The starting design was an antibody Fv that sat against a Fis family transcriptional regulator from Alteromonadales, mainly through the CDR2 loop of its heavy chain (HC), with a smaller patch from the light chain (LC).

Target sequence: MRKTDKKLDNNIRKILNEVCETALSQVEGFIWLTHQVSYDNFPETLYIMCAFEFNNDLDEAKRLKKDKLISDLICKKLAHINIKIKADKQVGFDTQQNCDSQNNGNWLQRLKLKR

Starting design: VH: DVQLQESGPSLVKPSQTLSLTCSVTGDDLSENAFSWIRKFPGNRLEYMGYVMLFQYVLYNPSLKSRISITRDTSKNQYYLDLNSVTTEDTATYYCANPSRGYWGQGTLVTVSA VL: DIVLTQSPATLSVTPGNSVSLSCRASQSIGKRLHWYQQKSHESPRLLIKFASRLVSGIPSRFSGSGSGTDFTLSINSVETEDFGMYFCQQVSQAPRTFGGGTKLEIK

Here is the predicted structure of the unmutated complex.
């Protein structure tokens, strides 16, 4: 990883951590988020995955537009550091319940399959 | 099975940095959301910080100015640094994945002049 | 921070009797509450996830209930190995705070 990519990745982590803290306080059922990126084709390869505990939590969040609250906040904060993403393609949602049932709780395996 | 083992000093002087290591065996890091948790005299538990997959860290705000939690995936180790300790930091320190039921044995750290 | 208040602080019980331990949150946390047992000189042990979900390997005499702000851990027919400290933890928002604990002791 180049020095400039590491600095950029650190800035992305700081911003997404702020989003995570906000989502933890405002969105019931949200547990964490993470990102995947390849700096060879940035920012199009940036993908943010937001995890909820249960399927019903995610369904309810979508009904209340809380998924859009999270994705809009991600886009807004990344734009402040000149990173423009397309939320409908670059922000995803998943559940621990599905990871447990489909991947035995192995998120690394599950995240590879969703790419 | 996952096993967690804390290591580090048992005695630290005030104003110094407390540094602890958590060694993980029997687990790949793919499902680990490790926490540092401490138990004070009097049985109060405090959640210090949480390390997510891909190195996201959420700190307890009361500690945020002086805590650092890091990891070394090549050594399968997690680290806690707590700066500027006082006698009020005397506690048993645990590394844990509490939602999965994995806890280290804990290590008592006494902060004394 | 969400404050969890556990009551009573100490609960004395004769083995074979049943008990209930209370945990009250300062604001609604849905079902985002875990229960732990900690015996002397041991690490905490997870008993109940998400208010009512018994963890695999935990005896069925343990159960949990509640949602919102009021939560209960119940032990049906207490056994001698059940004596120790019990803690609740909220996992609704950071920091994931713990209650002050209830000590379960022999009467």
């Amino acid at each position: 990883m180049r020095k400039t990519d590491k600095k950029l990745d650190n800035n992305i982590r700081k911003i997404l951590n702020e989003v995570c803290e906000t989502a933890l306080s405002q969105v019931e059922g949200f547990i964490w988020l993470t990102h995947q990126v390849s700096y060879d084709n940035f920012p199009e390869t940036l993908y943010i995955m937001c995890a909820f505990e249960f399927n019903n939590d995610l369904d309810e969040a979508k009904r209340l537009k809380k998924d859009k609250l999270i994705s809009d906040l991600i886009c807004k904060k990344l734009a402040h550091i000149n990173i423009k993403i397309k939320a409908d393609k670059q922000v995803g949602f998943d559940t621990q319940q599905n990871c447990d049932s489909q991947n035995n709780g192995n998120w690394l395996q599950r995240l590879k399959l969703k790419r | 099975d996952v096993q967690l083992q804390e290591s580090g000093p048992s005695l630290v002087k005030p104003s110094q940095t407390l540094s602890l290591t958590c060694s993980v065996t029997g687990d790949d890091l793919s499902e680990n959301a490790f926490s540092w948790i401490r138990k004070f005299p009097g049985n109060r538990l405090e959640y210090m910080g949480y390390v997510m997959l891909f190195q996201y860290v959420l700190y307890n705000p009361s500690l945020k100015s002086r805590i650092s939690i890091t990891r070394d995936t090549s050594k399968n180790q997690y680290y806690l640094d707590l700066n500027s300790v006082t006698t009020e930091d005397t506690a048993t320190y645990y590394c844990a994945n509490p939602s999965r039921g994995y806890w280290g044995q804990g290590t008592l750290v006494t902060v004394s002049a | 921070d969400i404050v969890l208040t556990q009551s009573p602080a100490t609960l004395s019980v004769t083995p074979g009797n049943s008990v209930s331990l209370s945990c009250r949150a300062s604001q609604s946390i849905g079902k985002r509450l875990h229960w732990y047992q900690q015996k002397s000189h041991e690490s905490p042990r997870l008993l109940i996830k998400f208010a009512s979900r018994l963890v695999s390997g935990i005896p069925s005499r343990f159960s949990g209930s509640g949602s919102g702000t009021d939560f209960t851990l119940s032990i049906n027919s207490v056994e001698t190995e059940d004596f120790g400290m019990y803690f609740c933890q909220q996992v609704s928002q950071a920091p994931r705070t713990f209650g002050g604990g209830t000590k379960l002791e022999i009467k």

All structures and binding effects described here were predicted, and none of the designs was made or assayed. Numbering runs sequentially along each chain. Binder residues are marked HC or LC, and unmarked residues belong to the target.

HC CDR2 lay across a target helix bearing R13, L16, N17 and C20 and a strand running from I31 to H35. In CDR3, HC R100 formed a salt bridge with D100, while LC F50 and LC R53 rested against target F54.

Round 1 changed HC E to Y at position 31, F to S at position 54 and Y to I at position 56. Computed binding went up, and the edits were kept. HC S54 gave up aromatic packing on T34, L108 and L111 for hydrogen bonds to T34 and H35, polar partners suited to a small hydroxyl. HC I56 lost the tyrosine's contacts with those same residues and lay against R13, L16, N17 and L33. HC Y31, in CDR1, found no lasting contact. No edit could be credited alone.

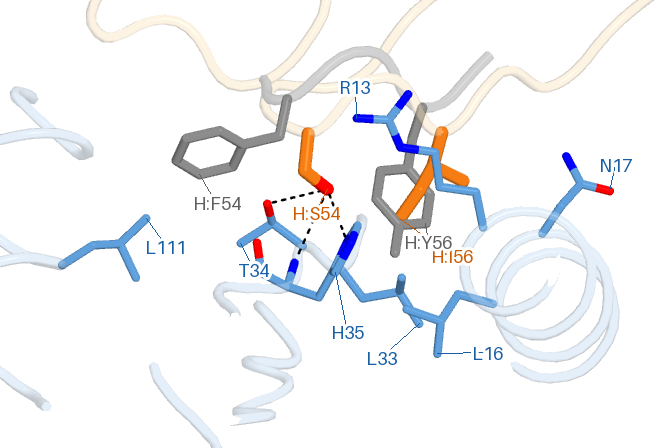
HC Y to I at position 56 and F to S at position 54, with old side chains gray, new ones orange and target residues, including L16, T34 and H35, blue. Each close-up shows one of several predicted models, with close polar atoms joined by dashes; the description keeps to bonds found in a majority of the models.

Round 2 combined HC Q to D at position 55, HC S to H at position 99 and LC K to F at position 31. The modelled interaction got weaker. HC H99 gained a hydrogen bond to E53 and LC F31 grazed E28, but HC D55 lost most of the glutamine's packing on R13. Despite its complementary charge, aspartate may have been too short.

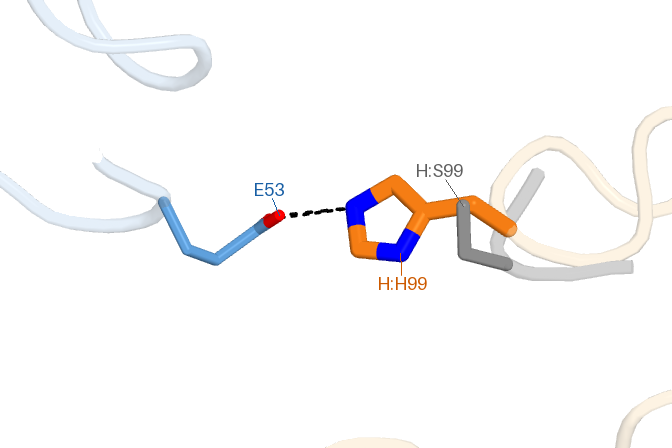
HC S to H at position 99, beside target E53.

In round 3, HC Q to D at position 55 came with LC R to T at position 53 and S to Y at position 92. Computed binding fell. LC Y92, in CDR3, packed against S25 and hydrogen-bonded to its backbone, but the shorter HC D55 and LC T53 nearly lost contact with R13 and F54, respectively.

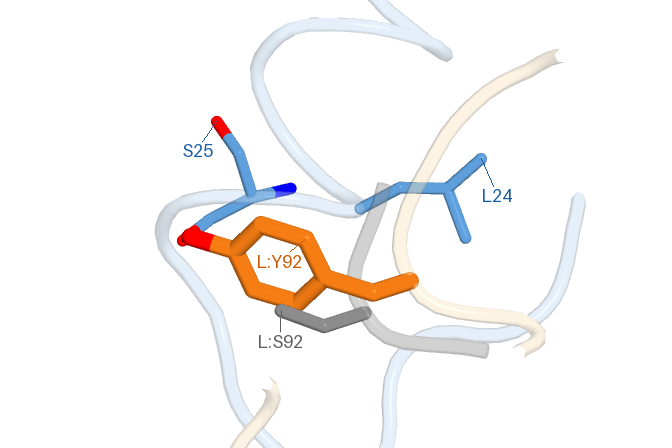
LC S to Y at position 92, with target L24 and S25.

Round 4 introduced HC Y to E at position 50, L to S at position 53 and I to T at position 56, plus LC R to Q at position 53. Computed binding dropped sharply, and no reliable binding arrangement emerged. The HC edits all made CDR2 more polar, plausibly undermining hydrophobic contacts such as those of HC I56 with L16 and L33.

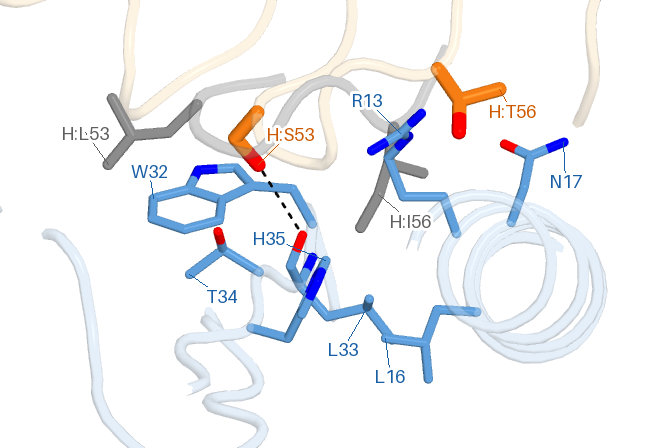
HC I to T at position 56 and L to S at position 53, near target L16, L33 and T34.

Round 5 changed only HC I to R at position 56. The modelled interaction became far weaker, and the binder could not be placed with confidence. A long, charged side chain probably fitted poorly where isoleucine had met nonpolar L16 and L33, close to positively charged R13.

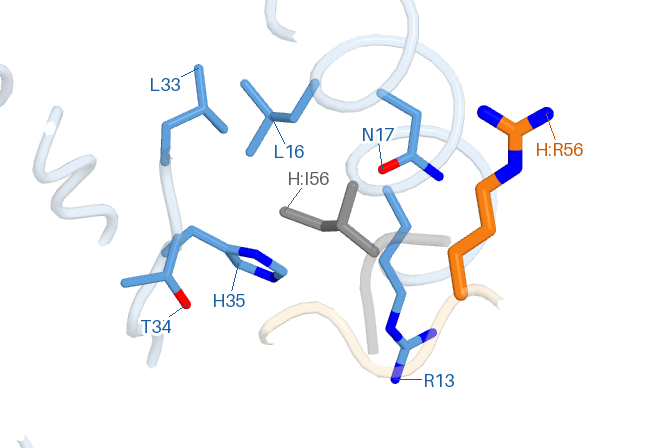
HC I to R at position 56, among target R13, L16, N17 and L33.

Round 6 paired HC V to T at position 57 and L to V at position 58 with LC K to F at position 31 and A to F at position 94. The modelled interaction got stronger, making this the best design so far. HC T57 kept the backbone hydrogen bond to N17 and added one through its hydroxyl. HC V58 packed against C20 and L24, better hydrophobic partners than the leucine's N17 and E21. At previously idle positions, LC F31 reached F54 and LC F94 reached L24. Together these gains apparently outweighed losing HC M52's contact with C20 and LC R32's hydrogen bond to the F30 backbone.

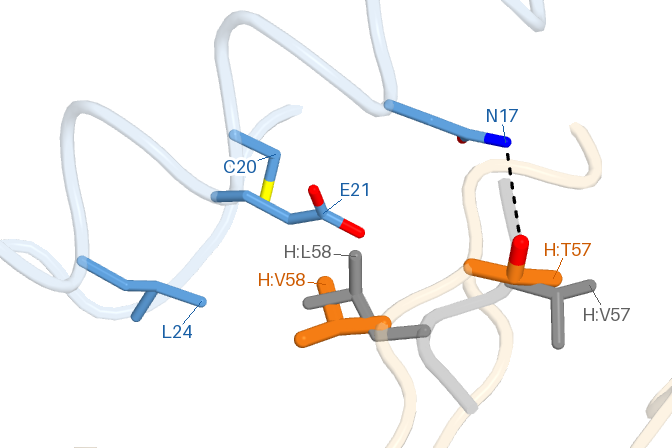
HC L to V at position 58 and V to T at position 57, along target N17, C20, E21 and L24.

Round 7 tried HC S to T at position 54, I to H at position 56 and T to Y at position 57, with LC R to K at position 32. Computed binding went down steeply. HC T54 held T34 but released H35, while HC H56 hydrogen-bonded to N17 and H35 and left L33. HC Y57 lost the side-chain bond to N17, and LC K32, in CDR1, lost the arginine's salt bridge with D57 despite keeping its charge.

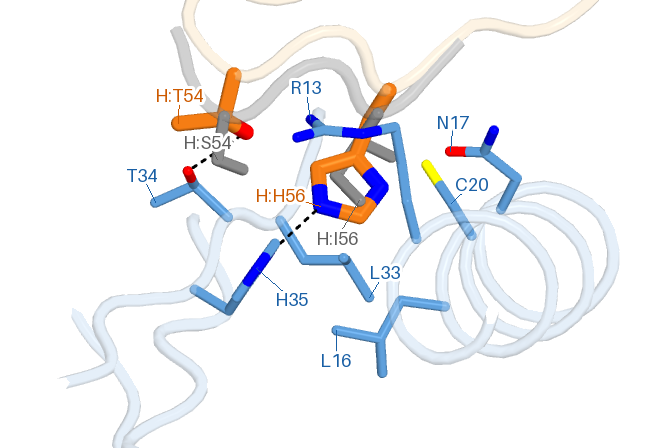
HC I to H at position 56 and S to T at position 54, with target N17, L33, T34 and H35.

The round 8 edits were HC N to S at position 32, I to Y at position 56 and R to N at position 100, plus LC R to M at position 53. They weakened the modelled interaction. HC S32 lost packing on W32 and W107, HC N100 the D100 salt bridge, and LC M53 the contact with F54. The binder shifted, gaining some packing through HC Y31 and HC L53. HC Y56 bonded to H35 as HC S54 let go of it, suggesting competition for that histidine.

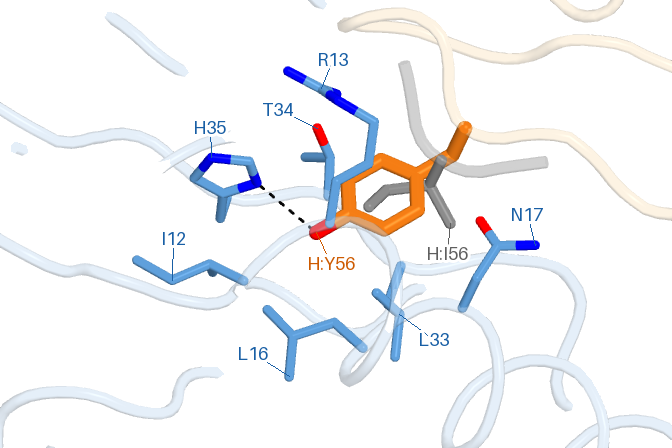
HC I to Y at position 56, near target L16, L33, T34 and H35.

Round 9 changed HC N to Q at position 32, V to H at position 58 and R to Q at position 100, along with LC R to W at position 32. A large fall in computed binding followed, with no dependable placement. The edits removed the arginines paired with D100 and D57 and altered residues that had packed on W32, W107, C20 and L24, so the cause could not be isolated.

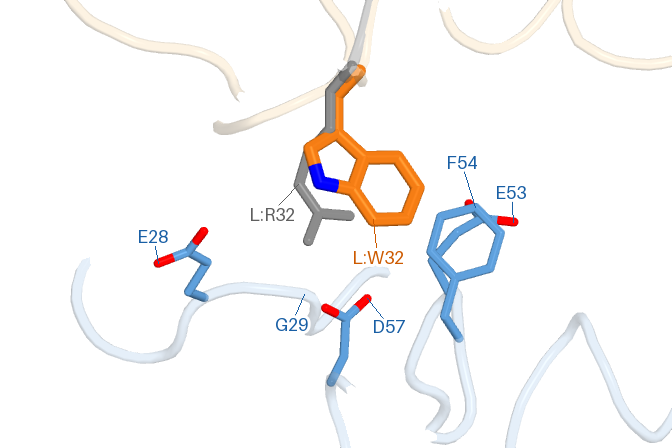
LC R to W at position 32, laid onto the earlier design's pose near target E28 and D57.

Round 10 combined HC V to D at position 58 with LC R to G at position 32 and F to L at position 50. The modelled interaction was much weaker, and its geometry uncertain. Possible causes were a charge facing nonpolar C20 and L24, the missing partner for D57, and removal of the ring that had covered E53 and F54.

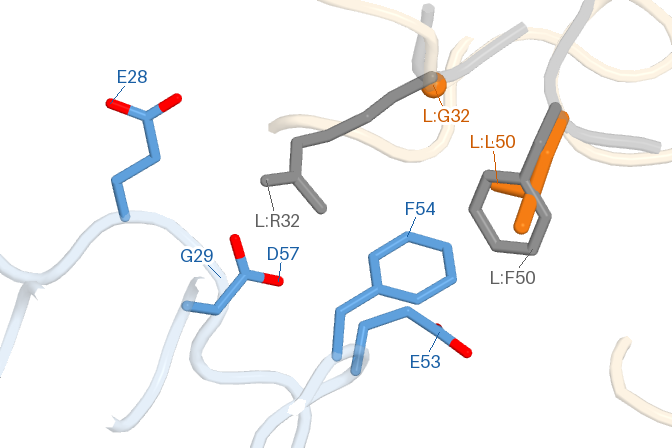
LC R to G at position 32 and F to L at position 50, overlaid on the earlier pose with target E53, F54 and D57.

In round 11, the sole edit was HC I to F at position 56. Computed binding declined sharply. The ring touched R13 and N17 but no longer L16 or L33, and the binder moved. HC S54 gained a backbone bond to R13 but lost its bonds to H35, and HC Q55 came off R13. Hydrophobicity alone seemed insufficient without the branched shape.

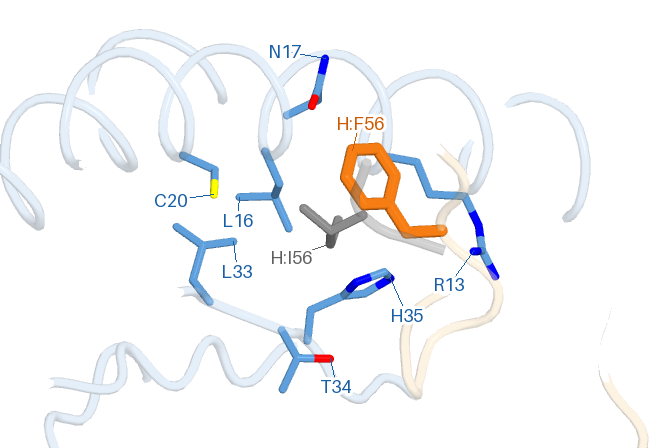
HC I to F at position 56, with target R13, L16, N17 and L33.

Round 12 changed LC R to G at position 32 by itself. The modelled interaction got far weaker, leaving no trustworthy pose. Glycine could not bridge to D57 and may also have loosened the loop. This edit alone could therefore have accounted for the fall in round 10.

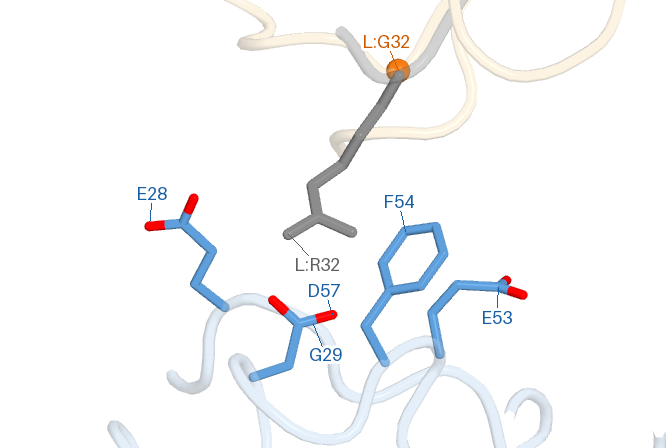
LC R to G at position 32, placed on the earlier pose beside target E28, G29 and D57.

Round 13 changed HC M to F at position 52, in CDR2. Computed binding rose sharply, and the edit was carried forward. Methionine had packed only on W32, whereas phenylalanine spread over W32, L33, T34 and W107, its broad, rigid ring apparently matching this partly aromatic surface. HC N32 also gained a hydrogen bond to the G105 backbone and HC L53 settled against T34, although HC I56 drew away from N17.

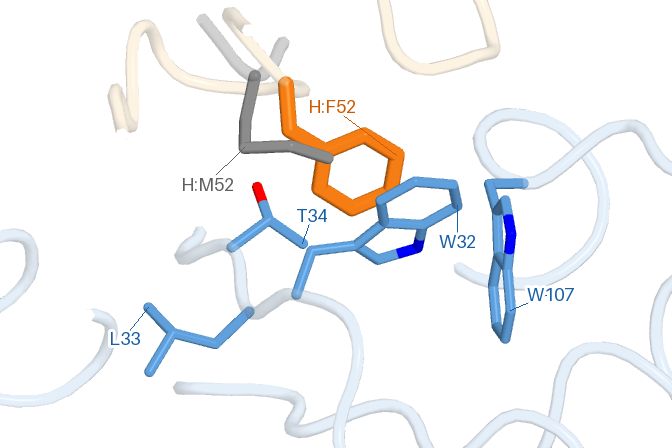
HC M to F at position 52, against target W32, L33, T34 and W107.

Round 14 introduced HC F to W at position 52 and T to W at position 57, with LC R to F at position 32. Computed binding was far below that of the best design so far, and the binder's position was unresolved. The tryptophans may have crowded the strand and N17, but the edits also removed LC R32, which by then bridged both E28 and D57.

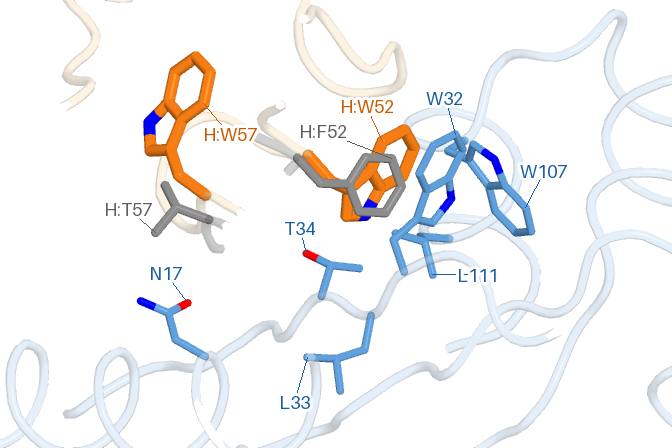
HC F to W at position 52 and T to W at position 57, laid onto the earlier pose with target N17, W32 and W107.

Round 15 tried HC L to Y at position 53 with LC R to V at position 32 and R to Y at position 96. The modelled interaction weakened greatly, and no convincing arrangement was found. HC L53 had lain against T34 and W107, while LC R96 had only brushed I31 and W32. Losing the LC R32 salt bridges was again a likely contributor.

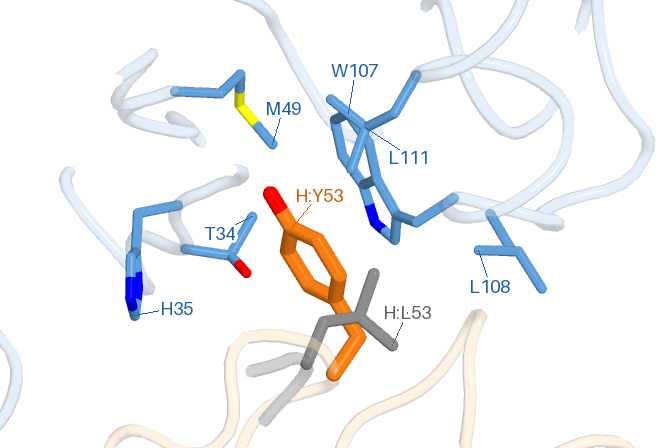
HC L to Y at position 53, overlaid on the earlier pose near target T34, W107 and L111.

Round 16 changed HC R to Y at position 100, together with LC F to N at position 31 and R to E at position 96. Computed binding stayed about level, and the edits were not kept. HC Y100 replaced the salt bridge with hydrogen bonds to Q96 and D100, perhaps an even trade. LC N31 lost the packing on F54, and LC E96 gave up only marginal contacts.

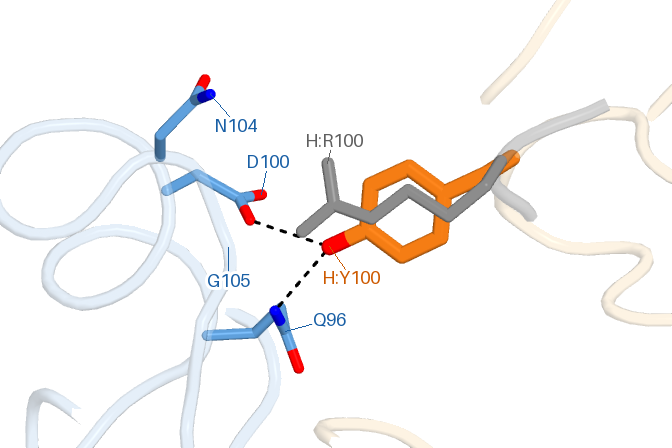
HC R to Y at position 100, with target Q96 and D100.

Round 17 brought together HC F to V at position 52, I to Y at position 56 and T to Q at position 57, plus LC F to K at position 50. The modelled interaction became much weaker. The small HC V52 reached only W32, HC Q57 lost the hydrogen bonds to N17, and LC K50 kept F54 but not E53. As in round 8, HC Y56 bonded to H35 while HC S54 lost its bonds there.

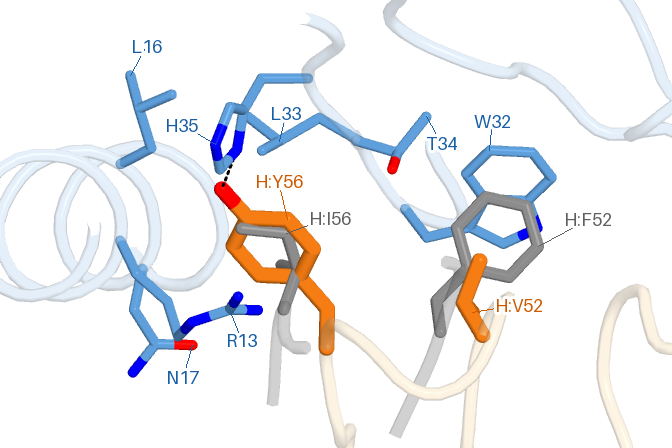
HC I to Y at position 56 and F to V at position 52, near target L16, W32, T34 and H35.

Round 18 changed HC L to I at position 29, Y to S at position 31 and I to L at position 56. Computed binding went down. HC position 29 stayed off the target, and HC S31 exchanged packing on L108 for a backbone hydrogen bond with W107. HC L56 kept L16 and L33, trading C20 for R13 and T34. These contacts did not clearly explain the decline.

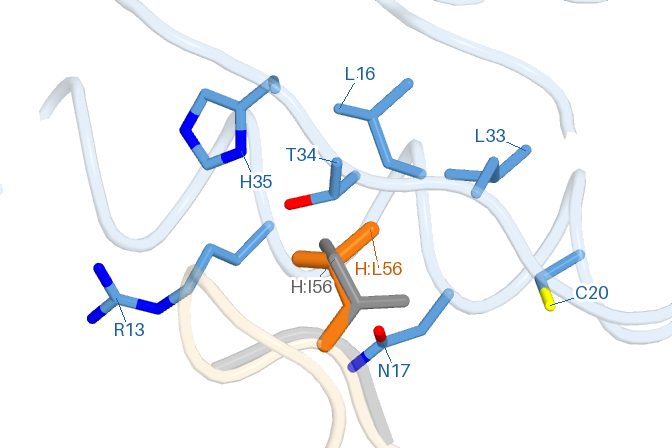
HC I to L at position 56, among target R13, L16, C20 and L33.

The best design overall came from round 13 and carried the edits of rounds 1, 6 and 13. Its computed binding was far stronger than at the start, and its interface was predicted with confidence.

Final design: VH: DVQLQESGPSLVKPSQTLSLTCSVTGDDLSYNAFSWIRKFPGNRLEYMGYVFLSQITVYNPSLKSRISITRDTSKNQYYLDLNSVTTEDTATYYCANPSRGYWGQGTLVTVSA VL: DIVLTQSPATLSVTPGNSVSLSCRASQSIGFRLHWYQQKSHESPRLLIKFASRLVSGIPSRFSGSGSGTDFTLSINSVETEDFGMYFCQQVSQFPRTFGGGTKLEIK

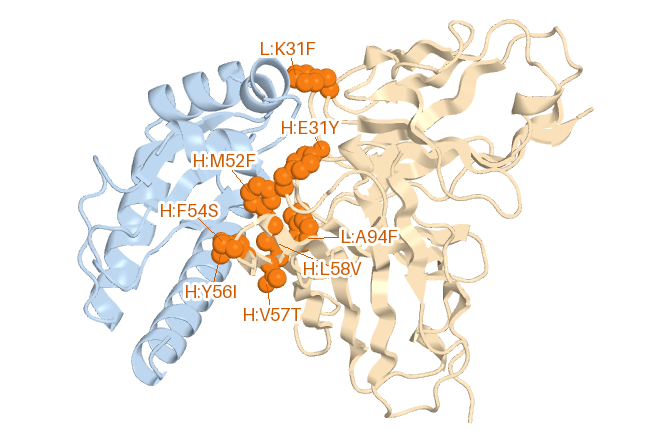
The final complex, with the target pale blue, the binder pale orange and side chains differing from the start as orange spheres.

Overall, the predictions favored an HC CDR2 fitted closely to the target's helix and strand. The clearest preferences, supported by single edits, were HC F52 over W32 and W107 and the branched aliphatic HC I56 against L16 and L33. Grouped edits supported small hydroxyl residues, HC S54 for T34 and H35 and HC T57 for N17, and hydrophobic HC V58 and LC F94 around L24. LC R32, facing acidic E28 and D57, appeared critical, since every variant lacking it had far weaker computed binding, whereas HC R100 and LC F31 seemed more replaceable. The predictions argued against charged or aromatic side chains at HC position 56, against replacing LC R32 and, less certainly, against shortening HC F52 or HC Q55.